# Substitutions in a minibinder against Immunodominant antigen B

The starting design is a helical minibinder of 82 residues whose placement on its target, Immunodominant antigen B from Staphylococcus, cannot be predicted with confidence. All structures and outcomes here are computed rather than measured, with each effect judged by comparing predicted interfaces.

Target sequence: MKKVIAATGVTLTLALSASVLPANNDAGNEAHAATQPYYNYTGYTANDSSFFVDPNFVRAVKYHNVTFNGYKIQGQHQAVPNSTKNIQVYDQLIAINKETNNAVSASFPINQGQISREAIENAYGTDYEFASEKNSKDTGMMTYEFDGSTVNIEIYHNMADSATIT

Starting binder sequence: MTAEEIVERIRSIIANHEPGDEEAFERVQELARELLAQEDVTGENAERARRKASPDAPPLYTRSYFADFQVLAQMLLEEARQ

This is the structural model for those sequences.
């Protein structure tokens, strides 16, 4: 057997995610105010990432109106050098402006093998930049820029591996 | 370093890095490889961590990959205890 790893008392949150807390998705247009797309995501993303290509989520991203676990993602204008911190909520990393406590971005894993590059193109369109090492055609970073919102999607062998909404 | 120390070091780097900090990403990759070397861990989470910690992983991985590393490092620690 290999070395014994000393336990830190870490909670095994990833082992619980599939069975304990379903994602709490709240999407749509608010009928009583203005017709503004929004999406409120709660819970883990790695267990079922189908929300990422849900038309309601995509619309909310383009409208800059997405909330992850209570953090509304307010975008790059909140990023201030040396004044940003990162917190982990479920399996997501939320970048926070330390001065305002407003969220800059959310970074999260995508369920391995669940969402293809083609599915992303069908949901988000084909107007993206692709950056890769060694001119790879199937592994790299897809970047979408929508009126103040940025979506970065890491692609591995033409499958989504992780994403960042800014 | 012990597994606990490695996990704490990874958590600290992730909490304090600036967006797009490729040096921080590389340091987390090295720490993840060290964690994987300390225990014979199998399964999807171990495979995922090995892929992302590989020196061949695209250097364009940034904030989303850091969060994924922190979660995977914790899972690797728990799997190794089995």
């Amino acid at each position: 057997m290999k070395k014994v790893i000393a336990a830190t008392g870490v909670t095994l949150t990833l082992a619980l995610s599939a069975s304990v807390l379903p994602a709490n998705n709240d999407a749509g247009n608010e009928a009583h105010a203005a017709t503004q797309p929004y999406y409120n995501y709660t819970g883990y993303t790695a267990n079922d990432s189908s929300f990422f290509v849900d038309p309601n989520f995509v619309r909310a991203v383009k409208y800059h109106n997405v909330t992850f676990n209570g953090y509304k993602i307010q975008g790059q204008h909140q990023a201030v050098p040396n004044s940003t911190k990162n917190i982990q909520v479920y399996d997501q990393l939320i970048a926070i402006n330390k001065e305002t406590n407003n969220a800059v971005s959310a970074s999260f894993p995508i369920n391995q093998g669940q969402i293809s590059r083609e599915a992303i193109e069908n949901a988000y369109g084909t107007d993206y930049e692709f950056a890769s090492e060694k001119n790879s055609k199937d592994t790299g970073m897809m970047t979408y820029e929508f009126d103040g919102s940025t979506v970065n999607i890491e692609i591995y062998h033409n499958m989504a591996d992780s994403a960042t909404i800014t | 370093m012990t597994a606990e120390e490695i996990v704490e070091r990874i958590r600290s780097i992730i909490a304090n890095h600036e967006p797009g900090d490729e040096e921080a990403f590389e340091r987390v990759q090295e720490l993840a490889r060290e964690l994987l070397a300390q225990e014979d861990v199998t399964g999807e989470n171990a495979e995922r961590a090995r892929r992302k910690a590989s020196p061949d992983a695209p250097p364009l991985y940034t904030r989303s990959y850091f969060a994924d590393f922190q979660v995977l490092a914790q899972m690797l620690l728990e799997e190794a205890r089995q």

Each design adds substitutions to the running best, initially the starting binder, and is compared with it.

## Design 1: V71I

V71I, in helix 4, is predicted to be tolerated, with essentially no change in rank. Isoleucine adds a carbon to the branched side chain and rests against target Q88 and D91, but the uncertain starting pose offers no valine contacts for comparison. The starting design remains the running best.

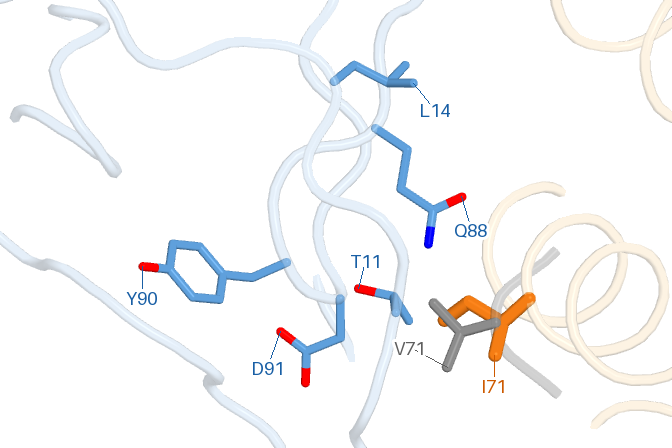
V71I near target Q88, Y90 and D91, with the old side chain in gray, the new one in orange and target residues in blue. Throughout, dashed lines are the polar contacts of just the one model drawn; the text goes by what most predictions agree on, which may be fewer bonds.

## Design 2: E4Y+K52Q

With E4Y+K52Q, the design ranks lower and is set aside. The pair removes a negative charge from helix 1 and a positive charge from helix 3. The binder cannot be placed reliably before or after, so contacts do not explain the result, and neither substitution can be singled out.

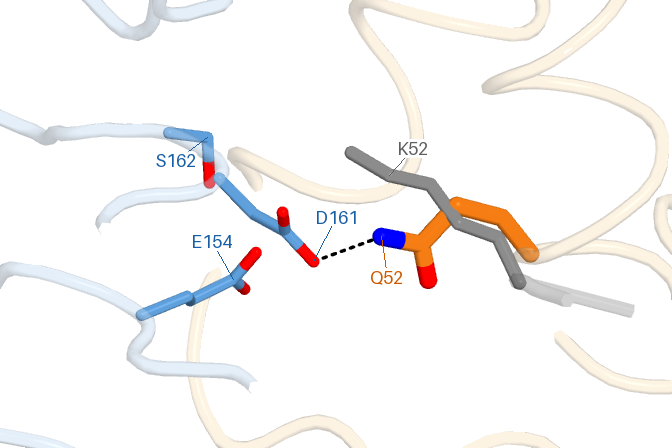
K52Q with target E154, D161 and S162.

## Design 3: E44Q+P58E

E44Q+P58E is predicted to strengthen binding greatly and becomes the running best. The previously uncertain interface now has defined contacts. Binder Q44, in helix 3, hydrogen-bonds to target N111 and to the backbone of target Q112, against which it also packs. Binder E58, in the following loop, lies against target K134 and hydrogen-bonds to its backbone. Glutamine can donate hydrogen bonds where glutamate only accepts them, and replacing proline frees the loop backbone. Either could help, but their contributions are not separated here.

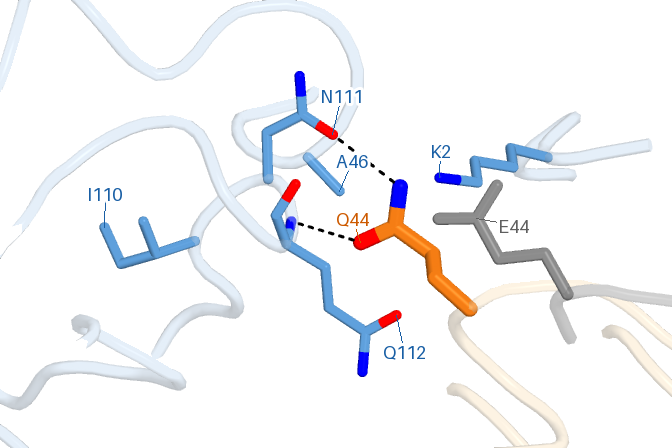
E44Q with target A46, I110, N111 and Q112.

## Design 4: A15E

Predicted affinity decreases sharply with A15E, which is discarded. The helix 1 alanine grazes target T84, K85 and N86, while glutamate only brushes T84 and N86. The binder shifts, its R48 loses hydrogen bonds to the target backbone at I110 and D161, and its D68 approaches the like-charged target E154. A longer, charged side chain may be hard to accommodate beside this target strand.

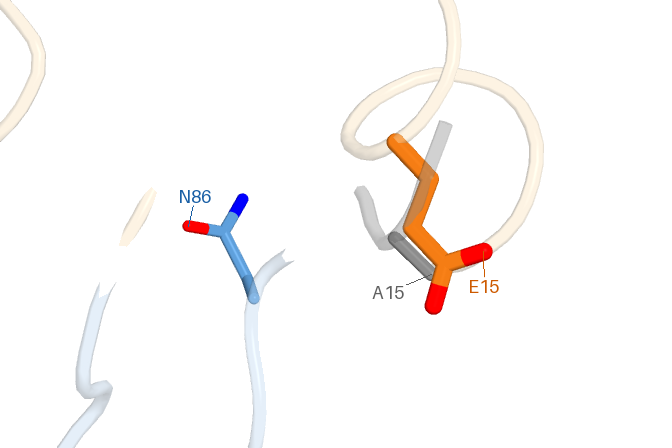
A15E beside target N86.

## Design 5: R63Q

R63Q, in helix 4, is predicted to be advantageous and joins the running best. Both arginine and glutamine hydrogen-bond to target N86, but the pose changes. Binder H17 gains a hydrogen bond to target N86, while binder E18 and Q44 bond to the target backbone at N82 and A46, respectively. The shorter, neutral side chain plausibly keeps the local interaction while letting other parts of the binder settle.

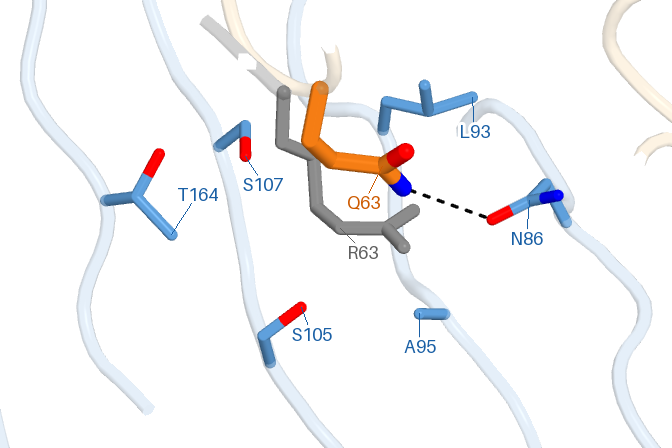
R63Q among target N86, L93, A95 and S107.

## Design 6: R48L+E58R

R48L+E58R is predicted to impair binding severely and is not retained. In helix 3, binder R48 lies against target P109 and D161 and hydrogen-bonds to the backbone of target I110. Leucine, lacking a polar tip, merely skims target Q112 and D161. In the loop, position 58 trades its contacts with target K134 for a backbone hydrogen bond to target E133. The pose shifts, and binder Q44 loses its hydrogen bonds, which may outweigh a new salt bridge between binder D56 and target K134. Either substitution could be responsible.

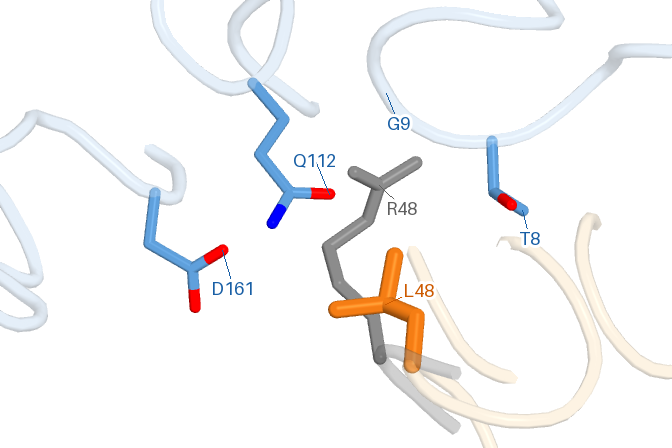
R48L near target Q112 and D161, with the old binder superimposed on the new pose.

## Design 7: Q44D+Y61I

The design carrying Q44D+Y61I ranks far lower, leaving the running best unchanged. Aspartate still touches target Q112 but loses glutamine's hydrogen bonds to target A46, N111 and Q112. At loop position 61, isoleucine keeps tyrosine's contact with target M141 and meets N152 instead of T164. The binder loop also loses hydrogen bonds to target K134. The missing amide at position 44 is a plausible cause, although this pair does not isolate it.

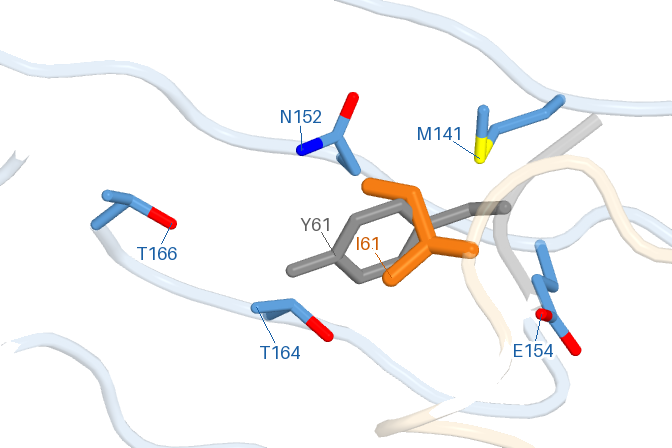
Y61I with target M141, N152 and T164.

## Design 8: A49L

A49L, in helix 3, is predicted to be highly damaging and is dropped. Neither side chain makes a persistent target contact. The binder nevertheless moves, and its I14 and A15 lose their backbone hydrogen bonds to target N86. The effect appears indirect, perhaps because the bulkier leucine disturbs packing within the binder.

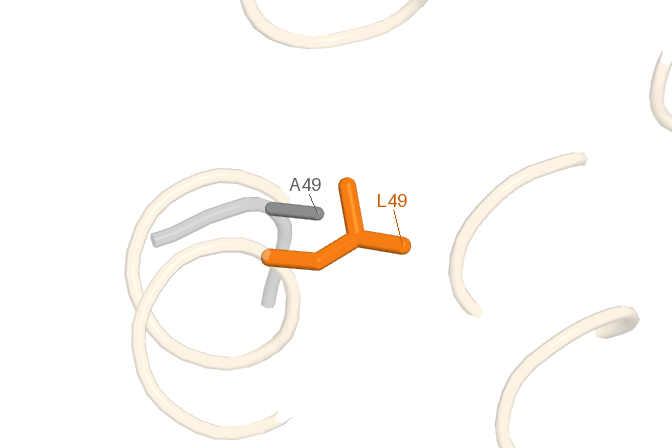
A49L, with no target residue near enough to be shown.

## Design 9: A67Q

A67Q is predicted to weaken binding greatly, so alanine stays. This helix 4 residue sits against target L93 and S107, whereas the glutamine variant has no dependable pose. A methyl group suits close packing against a leucine, and the site probably lacks room for a longer, polar side chain.

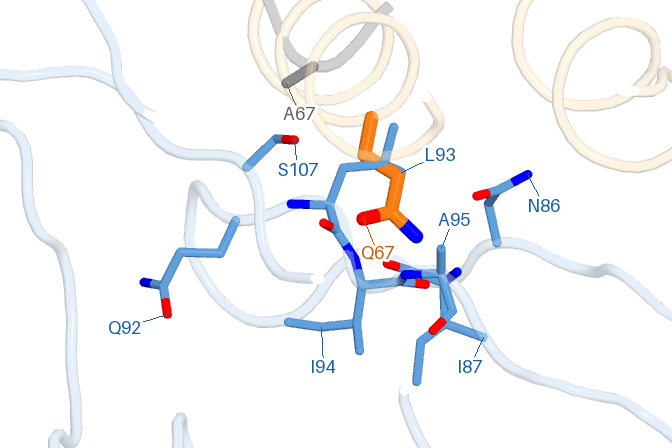
A67Q overlaid on the earlier design's pose, near target L93, A95 and S107.

## Design 10: Q74R

A large decrease in predicted affinity follows Q74R, which is not kept. The helix 4 glutamine packs against target Q88, while arginine makes only glancing contact with it. Farther away, binder K52 loses its salt bridge to target E154, and binder Q44 its hydrogen bond to the target A46 backbone. Arginine may fit less well beside Q88, though the local contacts do not explain the distant losses.

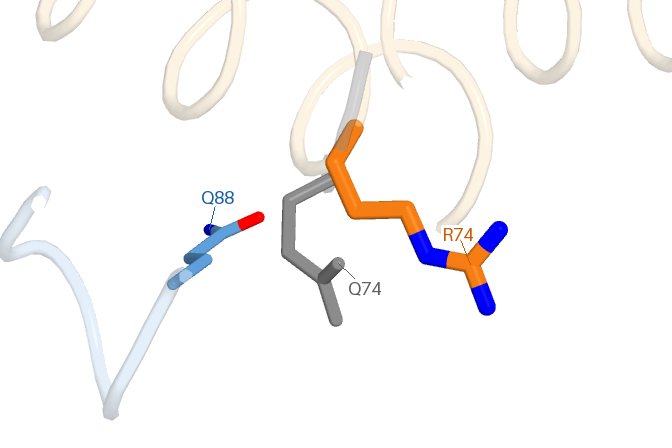
Q74R beside target Q88, with the old binder superimposed on the new pose.

## Design 11: K52R

K52R, in helix 3, ranks far lower and is rejected. Lysine forms a salt bridge with target E154 and a hydrogen bond with target S162. Arginine pairs with target E154 and D161 but gives up S162. As the pose shifts, binder I14 and A15 lose their bonds to target N86, and I14 leaves target L93. Positive charge suits this acidic patch, but the larger arginine may engage it at the expense of helix 1.

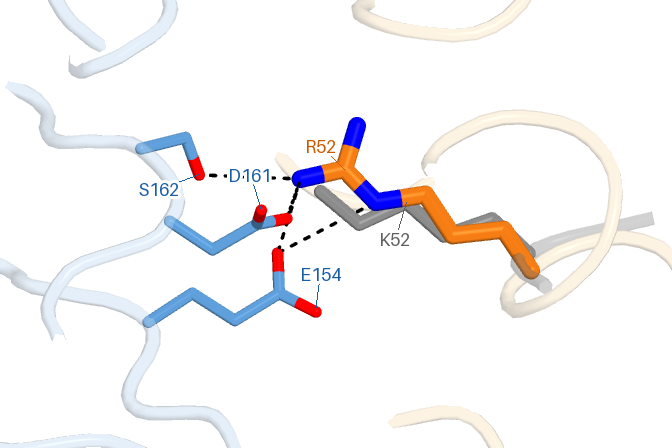
K52R with target E154, D161 and S162.

## Design 12: I14V

I14V is predicted to improve binding and is carried into the running best. Valine preserves this helix 1 position's backbone hydrogen bond to target N86 and its hydrophobic contact with target L93. Binder E18 gains packing against target T84 and a hydrogen bond to its backbone, while binder A67 loses contact with target S107. Removing a carbon may let the adjoining loop sit closer to the target.

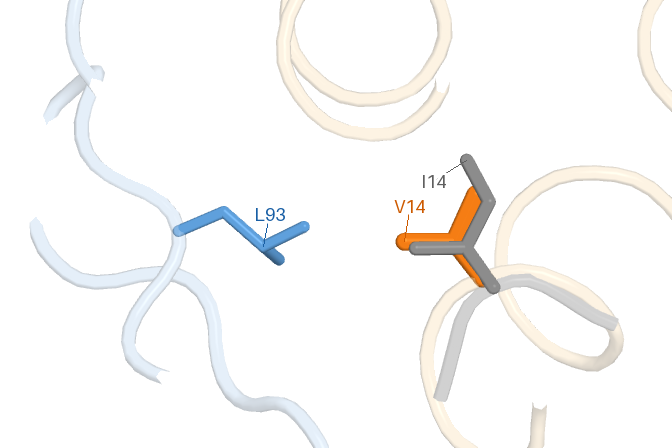
I14V beside target L93.

## Design 13: M75W

For M75W, in helix 4, predicted affinity decreases steeply, and methionine is retained. Methionine has no lasting contact with the target, and tryptophan only just reaches target N47. The pose changes and binder E18 loses its interactions with target T84. The large ring seems to displace the binder while adding little contact of its own.

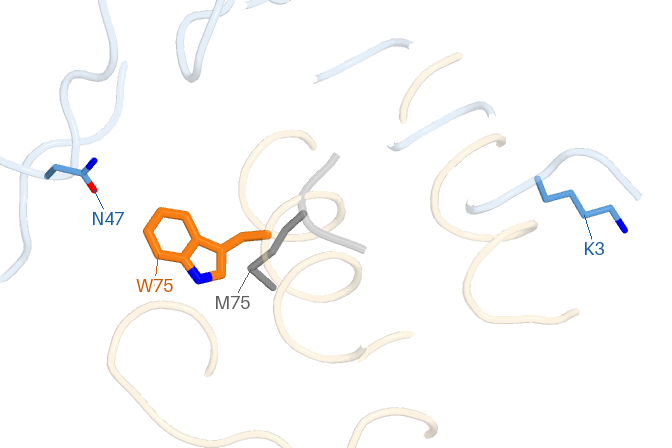
M75W with target K3 and N47.

## Design 14: A15E

On the current running best, A15E is predicted to be strongly damaging and is discarded. Alanine here forms a backbone-to-backbone hydrogen bond with target N86, whereas glutamate has no consistent target partner. The binder shifts, and its V14 and H17 also lose backbone hydrogen bonds to N86. Together with design 4, this suggests that a small side chain lets the end of helix 1 approach the target strand.

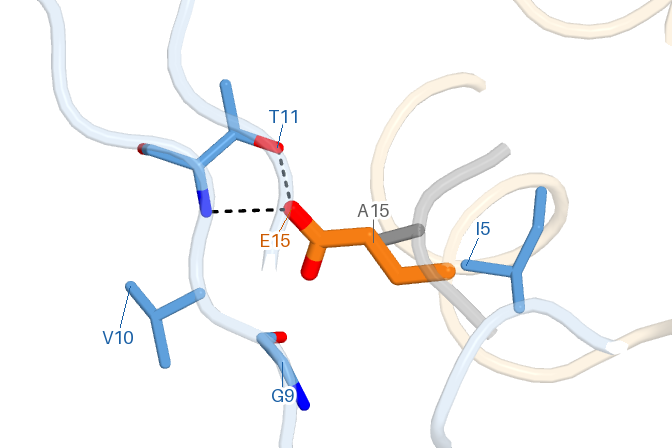
A15E near target I5, G9, V10 and T11, with the old binder superimposed on the new pose.

## Design 15: V71I

V71I ranks higher in this background and enters the running best. Valine contacts target D91, and isoleucine keeps that contact while extending to the nonpolar ring of target P109. This packing apparently outweighs the hydrogen bonds lost from binder E18 and R48 to the target backbone. The same substitution is neutral in design 1, so its benefit may depend on an interface that is already well seated.

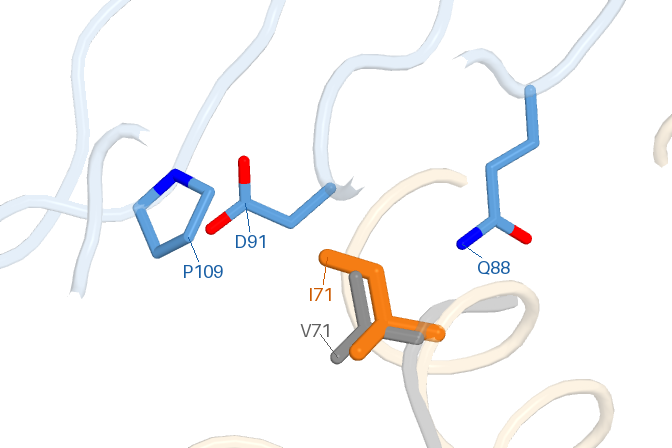
V71I with target Q88, D91 and P109.

## Design 16: Q44D

Q44D alone is predicted to weaken binding greatly and is not adopted. Contact with target Q112 persists, but the hydrogen bonds to target N111 and to the backbone of target A46 and Q112 disappear. New salt bridges from binder R48 and K52 to target D161 do not compensate. Aspartate probably lacks both the reach and the hydrogen-bond donor needed here, which could also suffice to explain design 7.

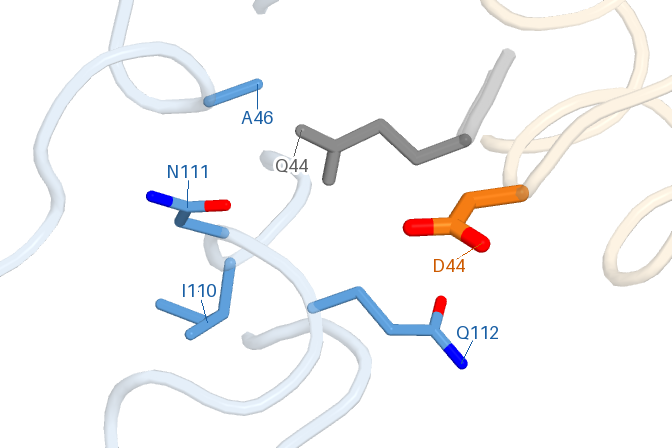
Q44D with target A46, I110, N111 and Q112.

## Design 17: Y61N

Y61N is predicted to be tolerated, ranking about level with the running best, which keeps tyrosine. The aromatic ring lies against target M141 and T164, whereas asparagine hydrogen-bonds to T164. A polar interaction appears able to stand in for packing at this loop position.

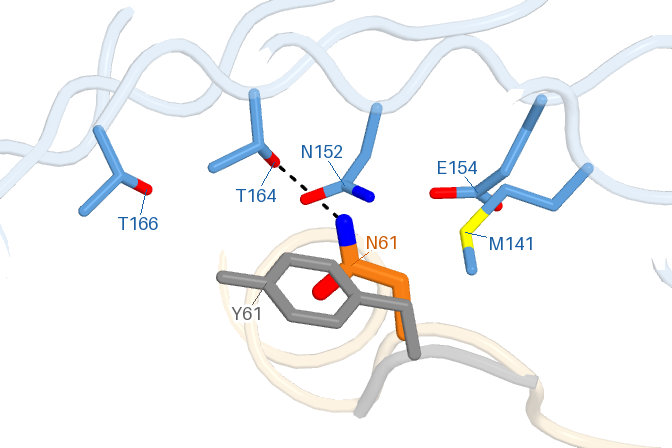
Y61N with target M141, N152 and T164.

## Design 18: Q44S+K52T

Q44S+K52T is predicted to impair binding severely, and the running best stands. Serine still touches target Q112 but makes none of glutamine's hydrogen bonds. Threonine loses lysine's salt bridge to target E154 and its bond to target S162. Both helix 3 replacements are probably too short to reach the former partners, though their shares of the decrease are unresolved.

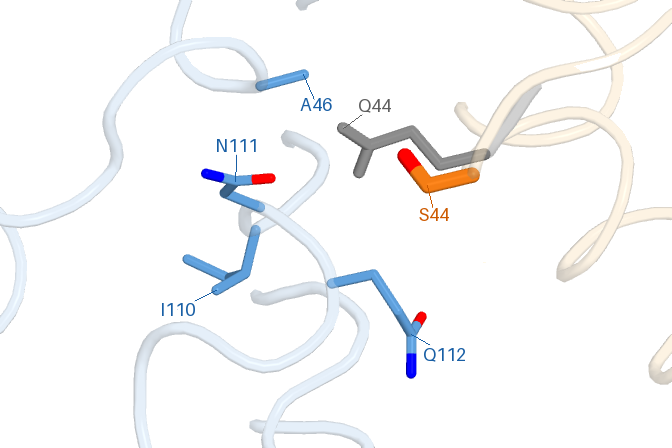
Q44S with target A46, I110, N111 and Q112.

## The final design and what the predictions favor

The overall best is design 15, which carries I14V+E44Q+P58E+R63Q+V71I. It ranks far higher than the start and has a confidently predicted interface.

Final binder sequence: MTAEEIVERIRSIVANHEPGDEEAFERVQELARELLAQEDVTGQNAERARRKASPDAEPLYTQSYFADFQILAQMLLEEARQ

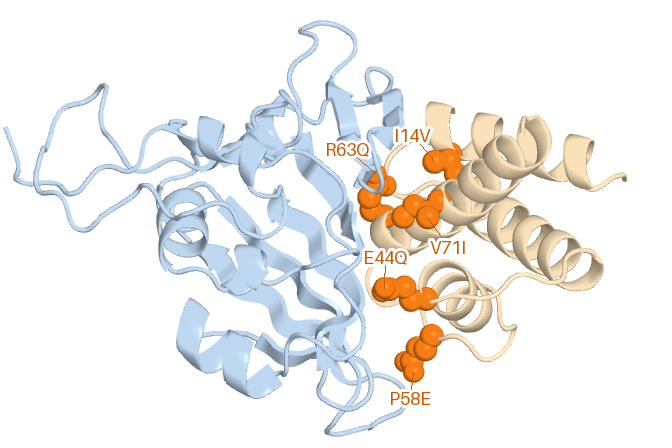
The final complex, with the target in pale blue, the binder in pale orange and side chains that differ from the start as orange spheres.

Along helix 3, the predictions favor long polar side chains. Binder position 44 does best with glutamine, whose amide reaches target N111 and the nearby backbone. Binder R48, R51 and K52 face the acidic patch at target E154 and D161, with lysine preferred over arginine at position 52.

Around target N86 and L93, compact residues are favored: valine at binder position 14 and alanine at 15 and 67, supported by neutral glutamine at 63. Binder I71 supplies packing against target P109, and binder Q70 and Q74 meet target Q88. In the binder loop, E58 engages target K134, although its benefit is never isolated, and L60 rests on the surface around target M141. Position 61 accepts either tyrosine or asparagine.

The predictions disfavor shortening binder Q44 or making it acidic, placing glutamate at 15, glutamine at 67 or arginine at 74, and adding bulk at 49 or 75, even though those last positions scarcely meet the target. They also favor preserving the hydrogen bonds to target N86 and N111 over gaining salt bridges at their expense.